# Shaping a minibinder for Ostreococcus COQ4

The target is the mitochondrial ubiquinone biosynthesis protein COQ4 homolog from Ostreococcus.

Target sequence: MPNLELPTRMLPRVLLPTLAALGAILHPERADLVGITSETIGVFKFERILSQLLQDRNGRAMLRDRQRISEHSLLKARLCERGSLGHAYAKFMDSRQFEPSARPPVRFVQDKQSRYIAIRLREIHDILHVLYDCPTTLKGELTLKAIEFVQYGLPAHWASAYFAPSRLPLAERNFLTNQLFPWAIRTASKAPNLLSFDYESLFHTPIDQLRDDWKIERIPCSSA

Starting binder: MIKLFEKFLKKIFGSNSDEFKFHFKLFKMLYRAFVDNGGDDEDQLQFLYFFMATIAYDYRRRRR

A model of the two together, with the target as the first chain:
Amino acid sequence: MPNLELPTRMLPRVLLPTLAALGAILHPERADLVGITSETIGVFKFERILSQLLQDRNGRAMLRDRQRISEHSLLKARLCERGSLGHAYAKFMDSRQFEPSARPPVRFVQDKQSRYIAIRLREIHDILHVLYDCPTTLKGELTLKAIEFVQYGLPAHWASAYFAPSRLPLAERNFLTNQLFPWAIRTASKAPNLLSFDYESLFHTPIDQLRDDWKIERIPCSSA
Amino acid sequence: MIKLFEKFLKKIFGSNSDEFKFHFKLFKMLYRAFVDNGGDDEDQLQFLYFFMATIAYDYRRRRR
Repeated sequence: MPNLELPTRMLPRVLLPTLAALGAILHPERADLVGITSETIGVFKFERILSQLLQDRNGRAMLRDRQRISEHSLLKARLCERGSLGHAYAKFMDSRQFEPSARPPVRFVQDKQSRYIAIRLREIHDILHVLYDCPTTLKGELTLKAIEFVQYGLPAHWASAYFAPSRLPLAERNFLTNQLFPWAIRTASKAPNLLSFDYESLFHTPIDQLRDDWKIERIPCSSA
Repeated sequence: MIKLFEKFLKKIFGSNSDEFKFHFKLFKMLYRAFVDNGGDDEDQLQFLYFFMATIAYDYRRRRR
């Protein structure tokens, strides 16, 4: 099978994923068919994200300027006043010894714009931790994945939101799916397109102002 | 679409099993959120197909 660099000119959006999914269902031992299914859907979801960004002034600027969150960004964030987005981001990253750089996904289409979006999504994942005050515990990460599920809707987010709760003990699983997921879905549904913002330019902004402006609620339980 | 997925889960996990009930409840929640946040008919088909393929693979892998 060719590496599926989908020839977009010959594929209806539904036909190729349908055929791959039917194959995977009939031959569940074939991990490659499951991979083809998720990769073909992923290509179309990146195209949708691109289309939405191109219709938005901030999105067009982002795609033109190829804004990044880098080690230089973290240096600037450390200089920001207490109570700002930048200060909260720096504290989050430094207390965990995290670095802003991200490993790009190597399994997606090699289109430069899609590759940039994949990198950007990974870079802002840590910003979302800060905005929603989600801890880096398993439960916190899974709750953030529900937020990303609503915001971006990539197959990786679909898989994480659905499959990962089974990794938790029953009581935590029930709390996650009955309390935290409904909260995450509600607040993420009200927020704007969080991918589109130039977060470096917002580092000096009070974080509570951003939360109010974007209808972002802090996670109901920050301890795990 | 929900009814088709329910039949699929019953075949995988068995009718009335605790795993079936959990998986179906979680799927309904995620599916509803997906539709409410802009999933059109094409996206809904892709969503369904993704989960059917992934669950079939995961179940076969977990056999023992």

Every structure and binding outcome here is predicted rather than measured.

Variant 1. The changes are Y49->N and A53->K, in binder helix 3. Both old residues touch target A21, and Y49 also meets target T18. Carrying them, the modelled complex appears less stable than the starting design, our first reference. Neither new side chain holds a contact and the binder shifts, suggesting that this patch prefers nonpolar partners.

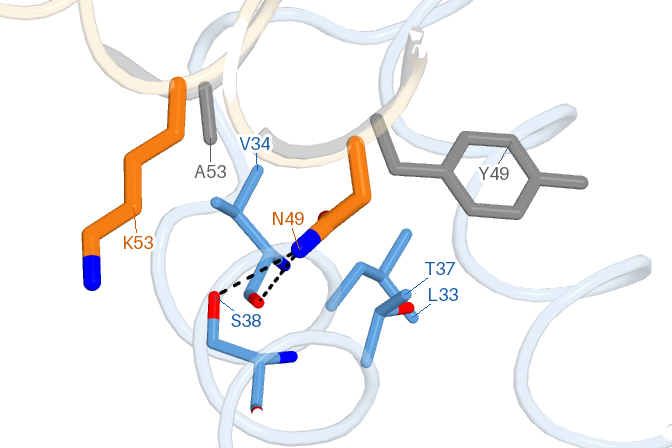
Y49->N and A53->K near target V34, T37 and S38, with the old binder laid onto the new pose (old side chains gray, new orange, target blue). Dashes in these pictures mark polar contacts in a single prediction; the text counts only contacts that most of the models share.

Variant 2. L30->E, Q46->Y and F50->A span helices 2 and 3. Binder L30 sits among target F149, A161, Y162 and F181, Q46 hydrogen-bonds to target R13's backbone, and F50 lies against the target around W158. Our model estimates that these changes sharply diminish binding. No reliable pose emerges, perhaps because a charge lands among aromatic rings while a large hydrophobic contact disappears.

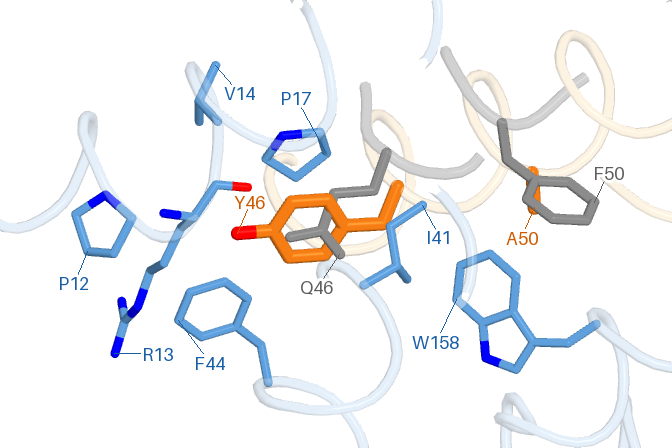
Q46->Y and F50->A near target R13, I41, F44 and W158.

Variant 3. H23->Y and F51->L replace two neighbors of target Y162, with F51 also touching target W158 and F163. This variant looks like a better binder in the prediction and becomes the reference. Y23 makes a backbone hydrogen bond with Y162, L51 gives up W158, and binder F5 and F27 now reach Y162. Fuller packing around that ring may explain the gain.

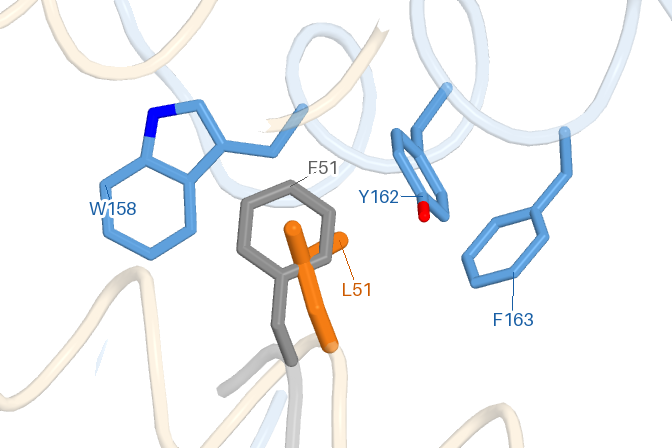
F51->L beside target W158, Y162 and F163.

Variant 4. D43->E, Q46->E and T54->G all fall in helix 3. D43 forms salt bridges with target K45 and R48, Q46 hydrogen-bonds to K45, and T54 touches target F163. With these changes, the computed complex appears far less stable than the reference. The binder cannot be placed confidently, so contacts offer no explanation, though glycine tends to destabilize helices.

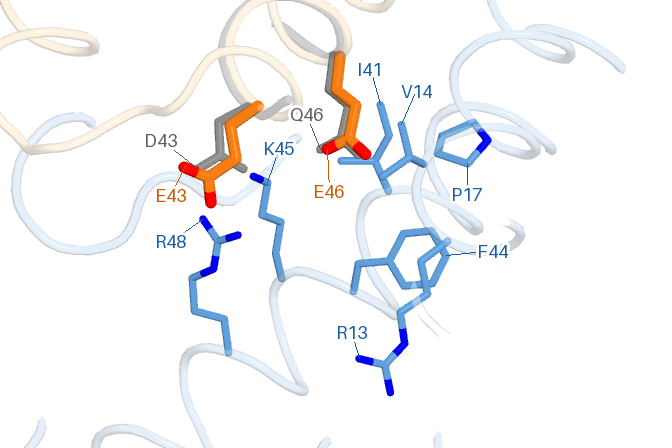
Q46->E and D43->E, laid onto the earlier pose, near target R13, K45 and R48.

Variant 5. F5->M, F34->L and Q46->H alter one residue per helix. On the target, F5 touches Y162, F34 meets F149 and W158, and Q46 contacts K45 and W158. The model estimates stronger binding, so all three carry forward. M5 and L34 largely let go, while H46 nestles among target P17, I41, F44, K45 and W158, hydrogen-bonding to K45 and R13's backbone. A compact polar ring plausibly suits this mixed pocket, although its contribution is not isolated.

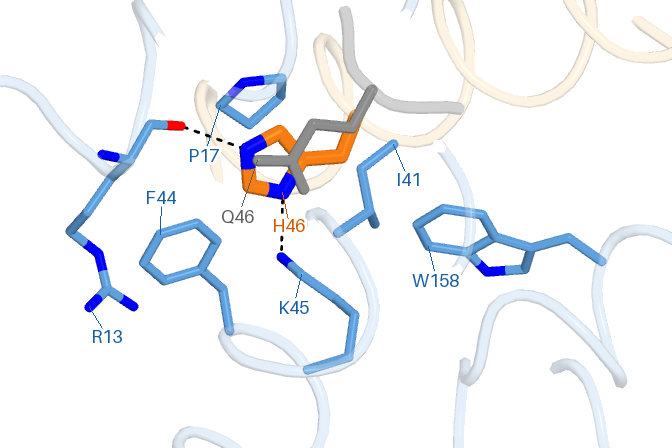
Q46->H among target R13, P17, I41, F44, K45 and W158.

Variant 6. A33->V enlarges a helix 2 residue facing target I185, and L45->R replaces a helix 3 residue grazing target V14. In the prediction, this looks like a far worse binder than the reference. R45 still only grazes V14. V33 adds target F149 and V150, while binder N37 loses its hold on target S189. Crowding by valine or the added charge could be responsible.

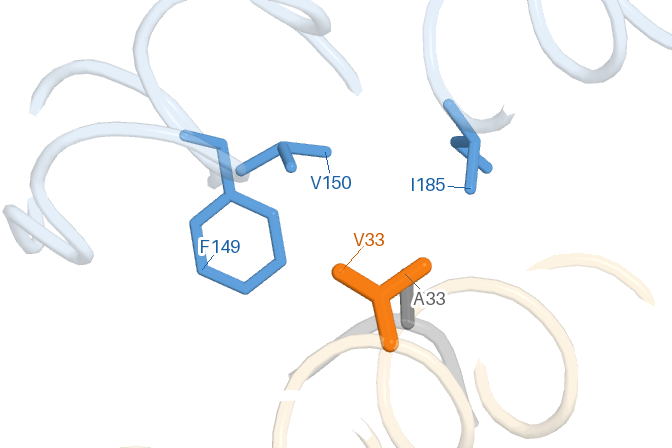
A33->V beside target F149, V150 and I185.

Variant 7. L30->F and F47->N change two residues touching target F149. L30 also meets target A161 and Y162, and F47 meets W158. Carrying both, the modelled complex appears much less stable than the reference. Yet F30 reaches more of the target, and N47 hydrogen-bonds to target G153's backbone. The extra contacts may not offset a bulky ring and a polar amide in a hydrophobic patch.

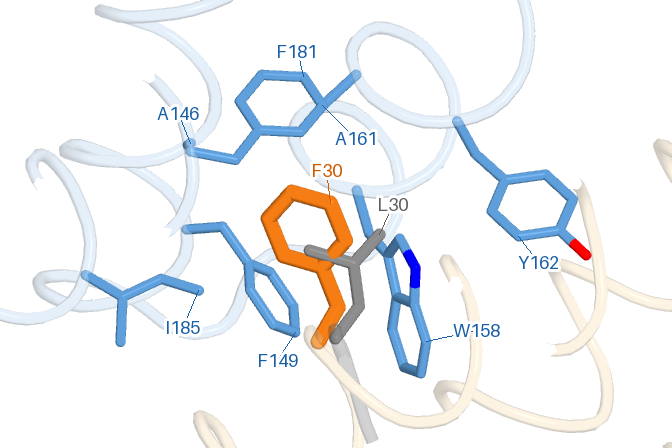
L30->F among target A146, F149, W158, F181 and I185.

Variant 8. The changes are N37->Y, E42->R and R60->W. N37 contacts target V150 and S189, E42 forms salt bridges with target R13 and K45, and R60 rests on target P28 and E29. Our model estimates essentially unchanged binding, and the reference stays. Y37 lies on target I185 and S189, R42 moves to V14 and F44, and W60 keeps the same partners. New packing may balance the lost polar bonds.

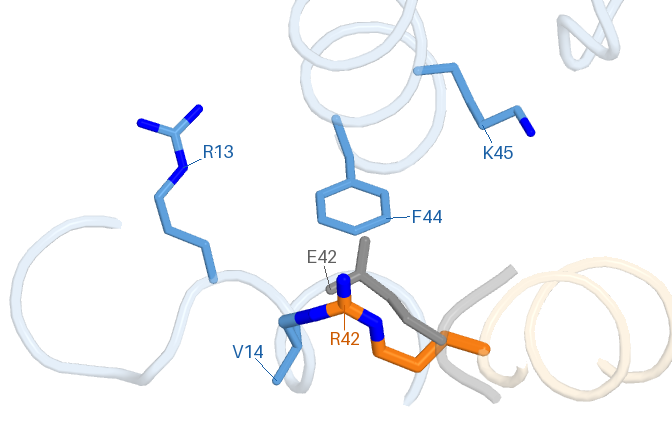
E42->R near target R13, V14, F44 and K45.

Variant 9. L9->V in helix 1 accompanies A56->E and R60->N in helix 3. L9 skims target Y162, A56 skims target I25 and P28, and R60 touches P28 and E29. The variant looks like a worse predicted binder than the reference. V9 remains peripheral, E56 meets I25, and N60 loses E29. An acid against a hydrophobic side chain may be part of the cost.

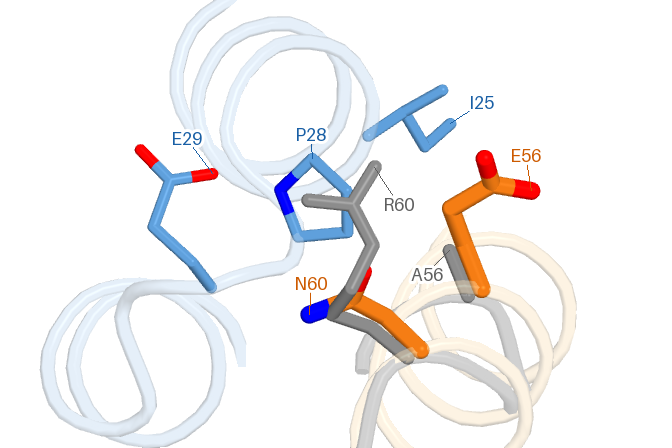
R60->N and A56->E beside target I25, P28 and E29.

Variant 10. F22->Y changes a helix 2 ring touching target P165, R173 and T177, while Y49->M changes the partner of target T18 and A21. With this pair, the computed complex appears more stable, making it the reference. Y22 keeps R173 and T177, M49 keeps both partners, and binder L26 and A53 gain T177 and A21, respectively. Flexible, nonpolar methionine seems to preserve packing that asparagine did not, but either change could drive the gain.

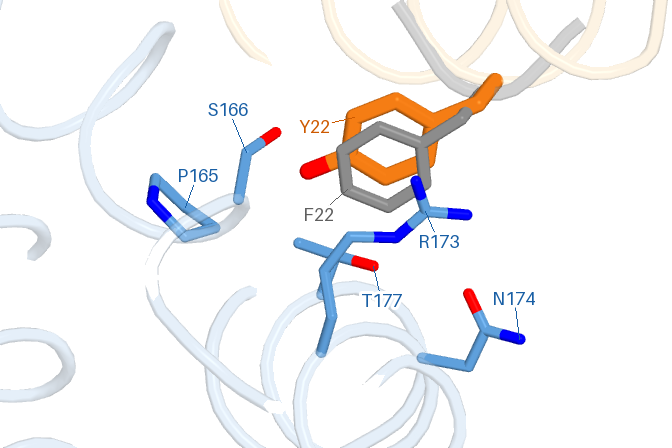
F22->Y near target P165, R173 and T177.

Variant 11. Y23->L and F47->V remove two rings. Y23 touches target Y162 and hydrogen-bonds to target S166, while F47 lies against target F149 and W158. The model estimates weaker binding than the reference. L23 keeps Y162 but loses S166, and V47 retains only W158. The smaller side chains probably lack the reach, and leucine has no hydroxyl to offer.

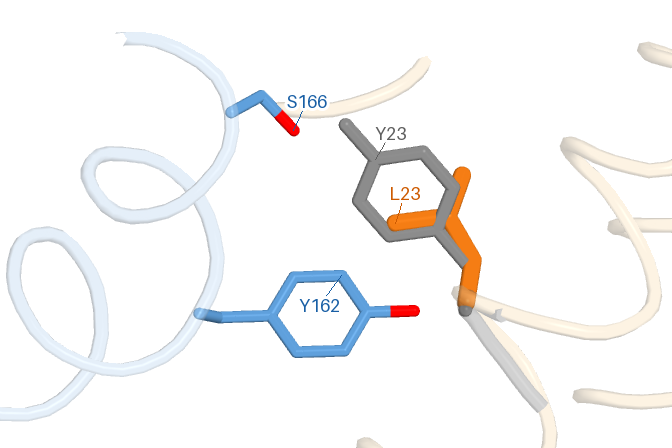
Y23->L beside target Y162 and S166.

Variant 12. The changes are F27->M, L30->I and R60->Q. F27 and L30 both touch target Y162, and R60 forms a salt bridge with target E29. As modelled, this looks like a much worse binder than the reference. M27 only brushes Y162, I30 keeps leucine's partners, and Q60 touches E29 without the charge pairing. Binder Y23 also loses target S166, so loosening around Y162 may contribute.

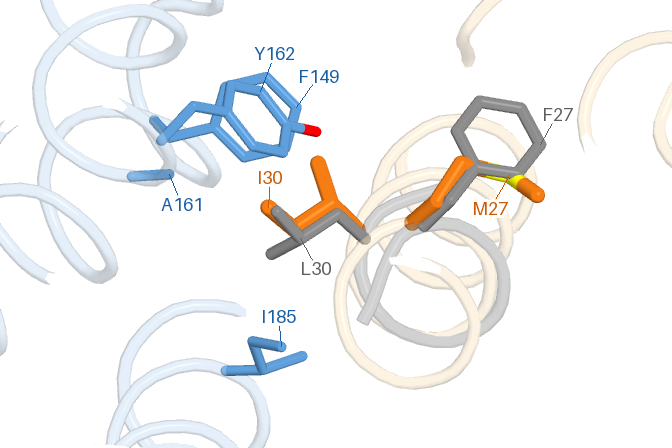
L30->I and F27->M near target F149, A161, Y162 and I185.

Variant 13. L45->K replaces a contact with target V14, and F50->Y adds a hydroxyl to the ring against target S38, P155, W158 and A159. Carrying both, the predicted complex appears about as stable as the reference, which stays. Binder K45 has no lasting contact, Y50 trades P155 for target I41, and binder E42 loses its salt bridges. Keeping the ring may be what makes this tolerable.

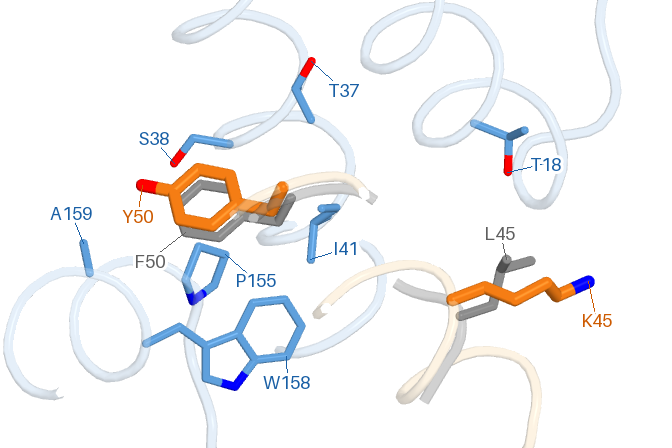
F50->Y and L45->K near target S38, I41, P155 and W158.

Variant 14. E42->D shortens the acid paired with target R13 and K45, and F50->V shrinks the side chain spanning target S38, P155, W158 and A159. Our model estimates that binding drops below the reference. D42 makes only glancing contacts, and V50 holds just W158. Since E42's salt bridges proved dispensable in variants 8 and 13, the missing ring is the likelier cause.

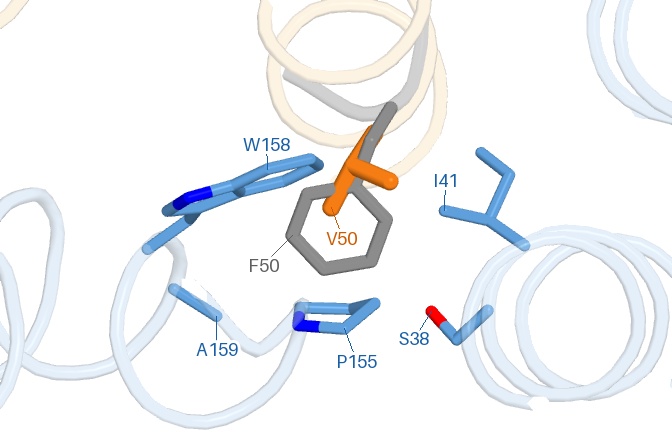
F50->V near target S38, P155, W158 and A159.

Variant 15. L30->F comes with E42->V and Y57->E. L30 touches target F149, A161 and Y162, E42 pairs with target R13 and K45, and Y57 in helix 3 covers target E29, R30, A31 and V34. The variant looks like a worse binder than the reference in the prediction. F30 again gains neighbors but leaves Y162, V42 makes little contact, and E57 keeps only A31 and V34. Excess bulk at position 30 or repulsion from E29 could contribute.

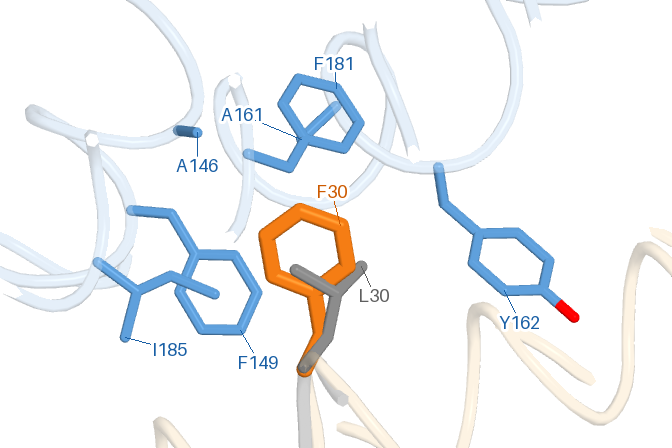
L30->F among target A146, F149, Y162, F181 and I185.

The best design overall is variant 10, which carries F5->M, F22->Y, H23->Y, F34->L, Q46->H, Y49->M and F51->L. It is predicted to bind far better than the start, with a confidently modelled interface.

Final binder: MIKLMEKFLKKIFGSNSDEFKYYFKLFKMLYRALVDNGGDDEDQLHFLMFLMATIAYDYRRRRR

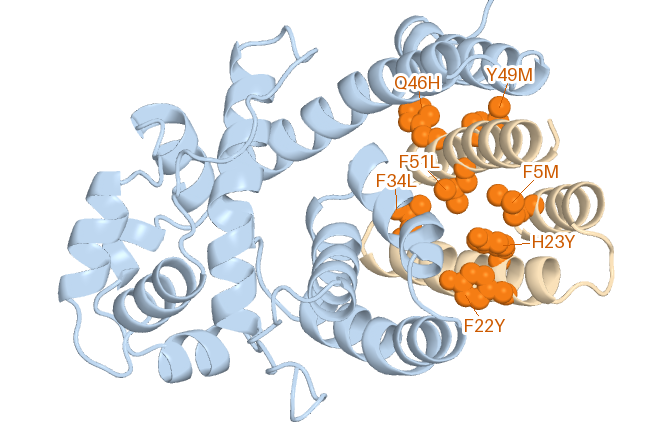
The final complex, with the target pale blue, the binder pale orange and the changed side chains as orange spheres.

The predictions favor a largely hydrophobic face on binder helices 2 and 3, set against target F149, W158, Y162 and F163. Because changes always come in groups, each preference is an inference. On the binder, they favor leucine at 30, aromatic rings at 27, 47 and 50, a hydrogen-bonding tyrosine at 23, and histidine at 46. Toward the edges, the best design keeps a small A33, a nonpolar M49, rings at 22 and 57, and D43 paired with target K45 and R48. Binder positions 42 and 60 can lose their native charges in some combinations.

The predictions disfavor shrinking the rings at 47 and 50, putting charge, extra bulk or isoleucine at 30, and placing strongly polar residues against target A21 or I25. They also caution against chasing extra contacts, since a side chain can touch more of the target in a design predicted to bind less well.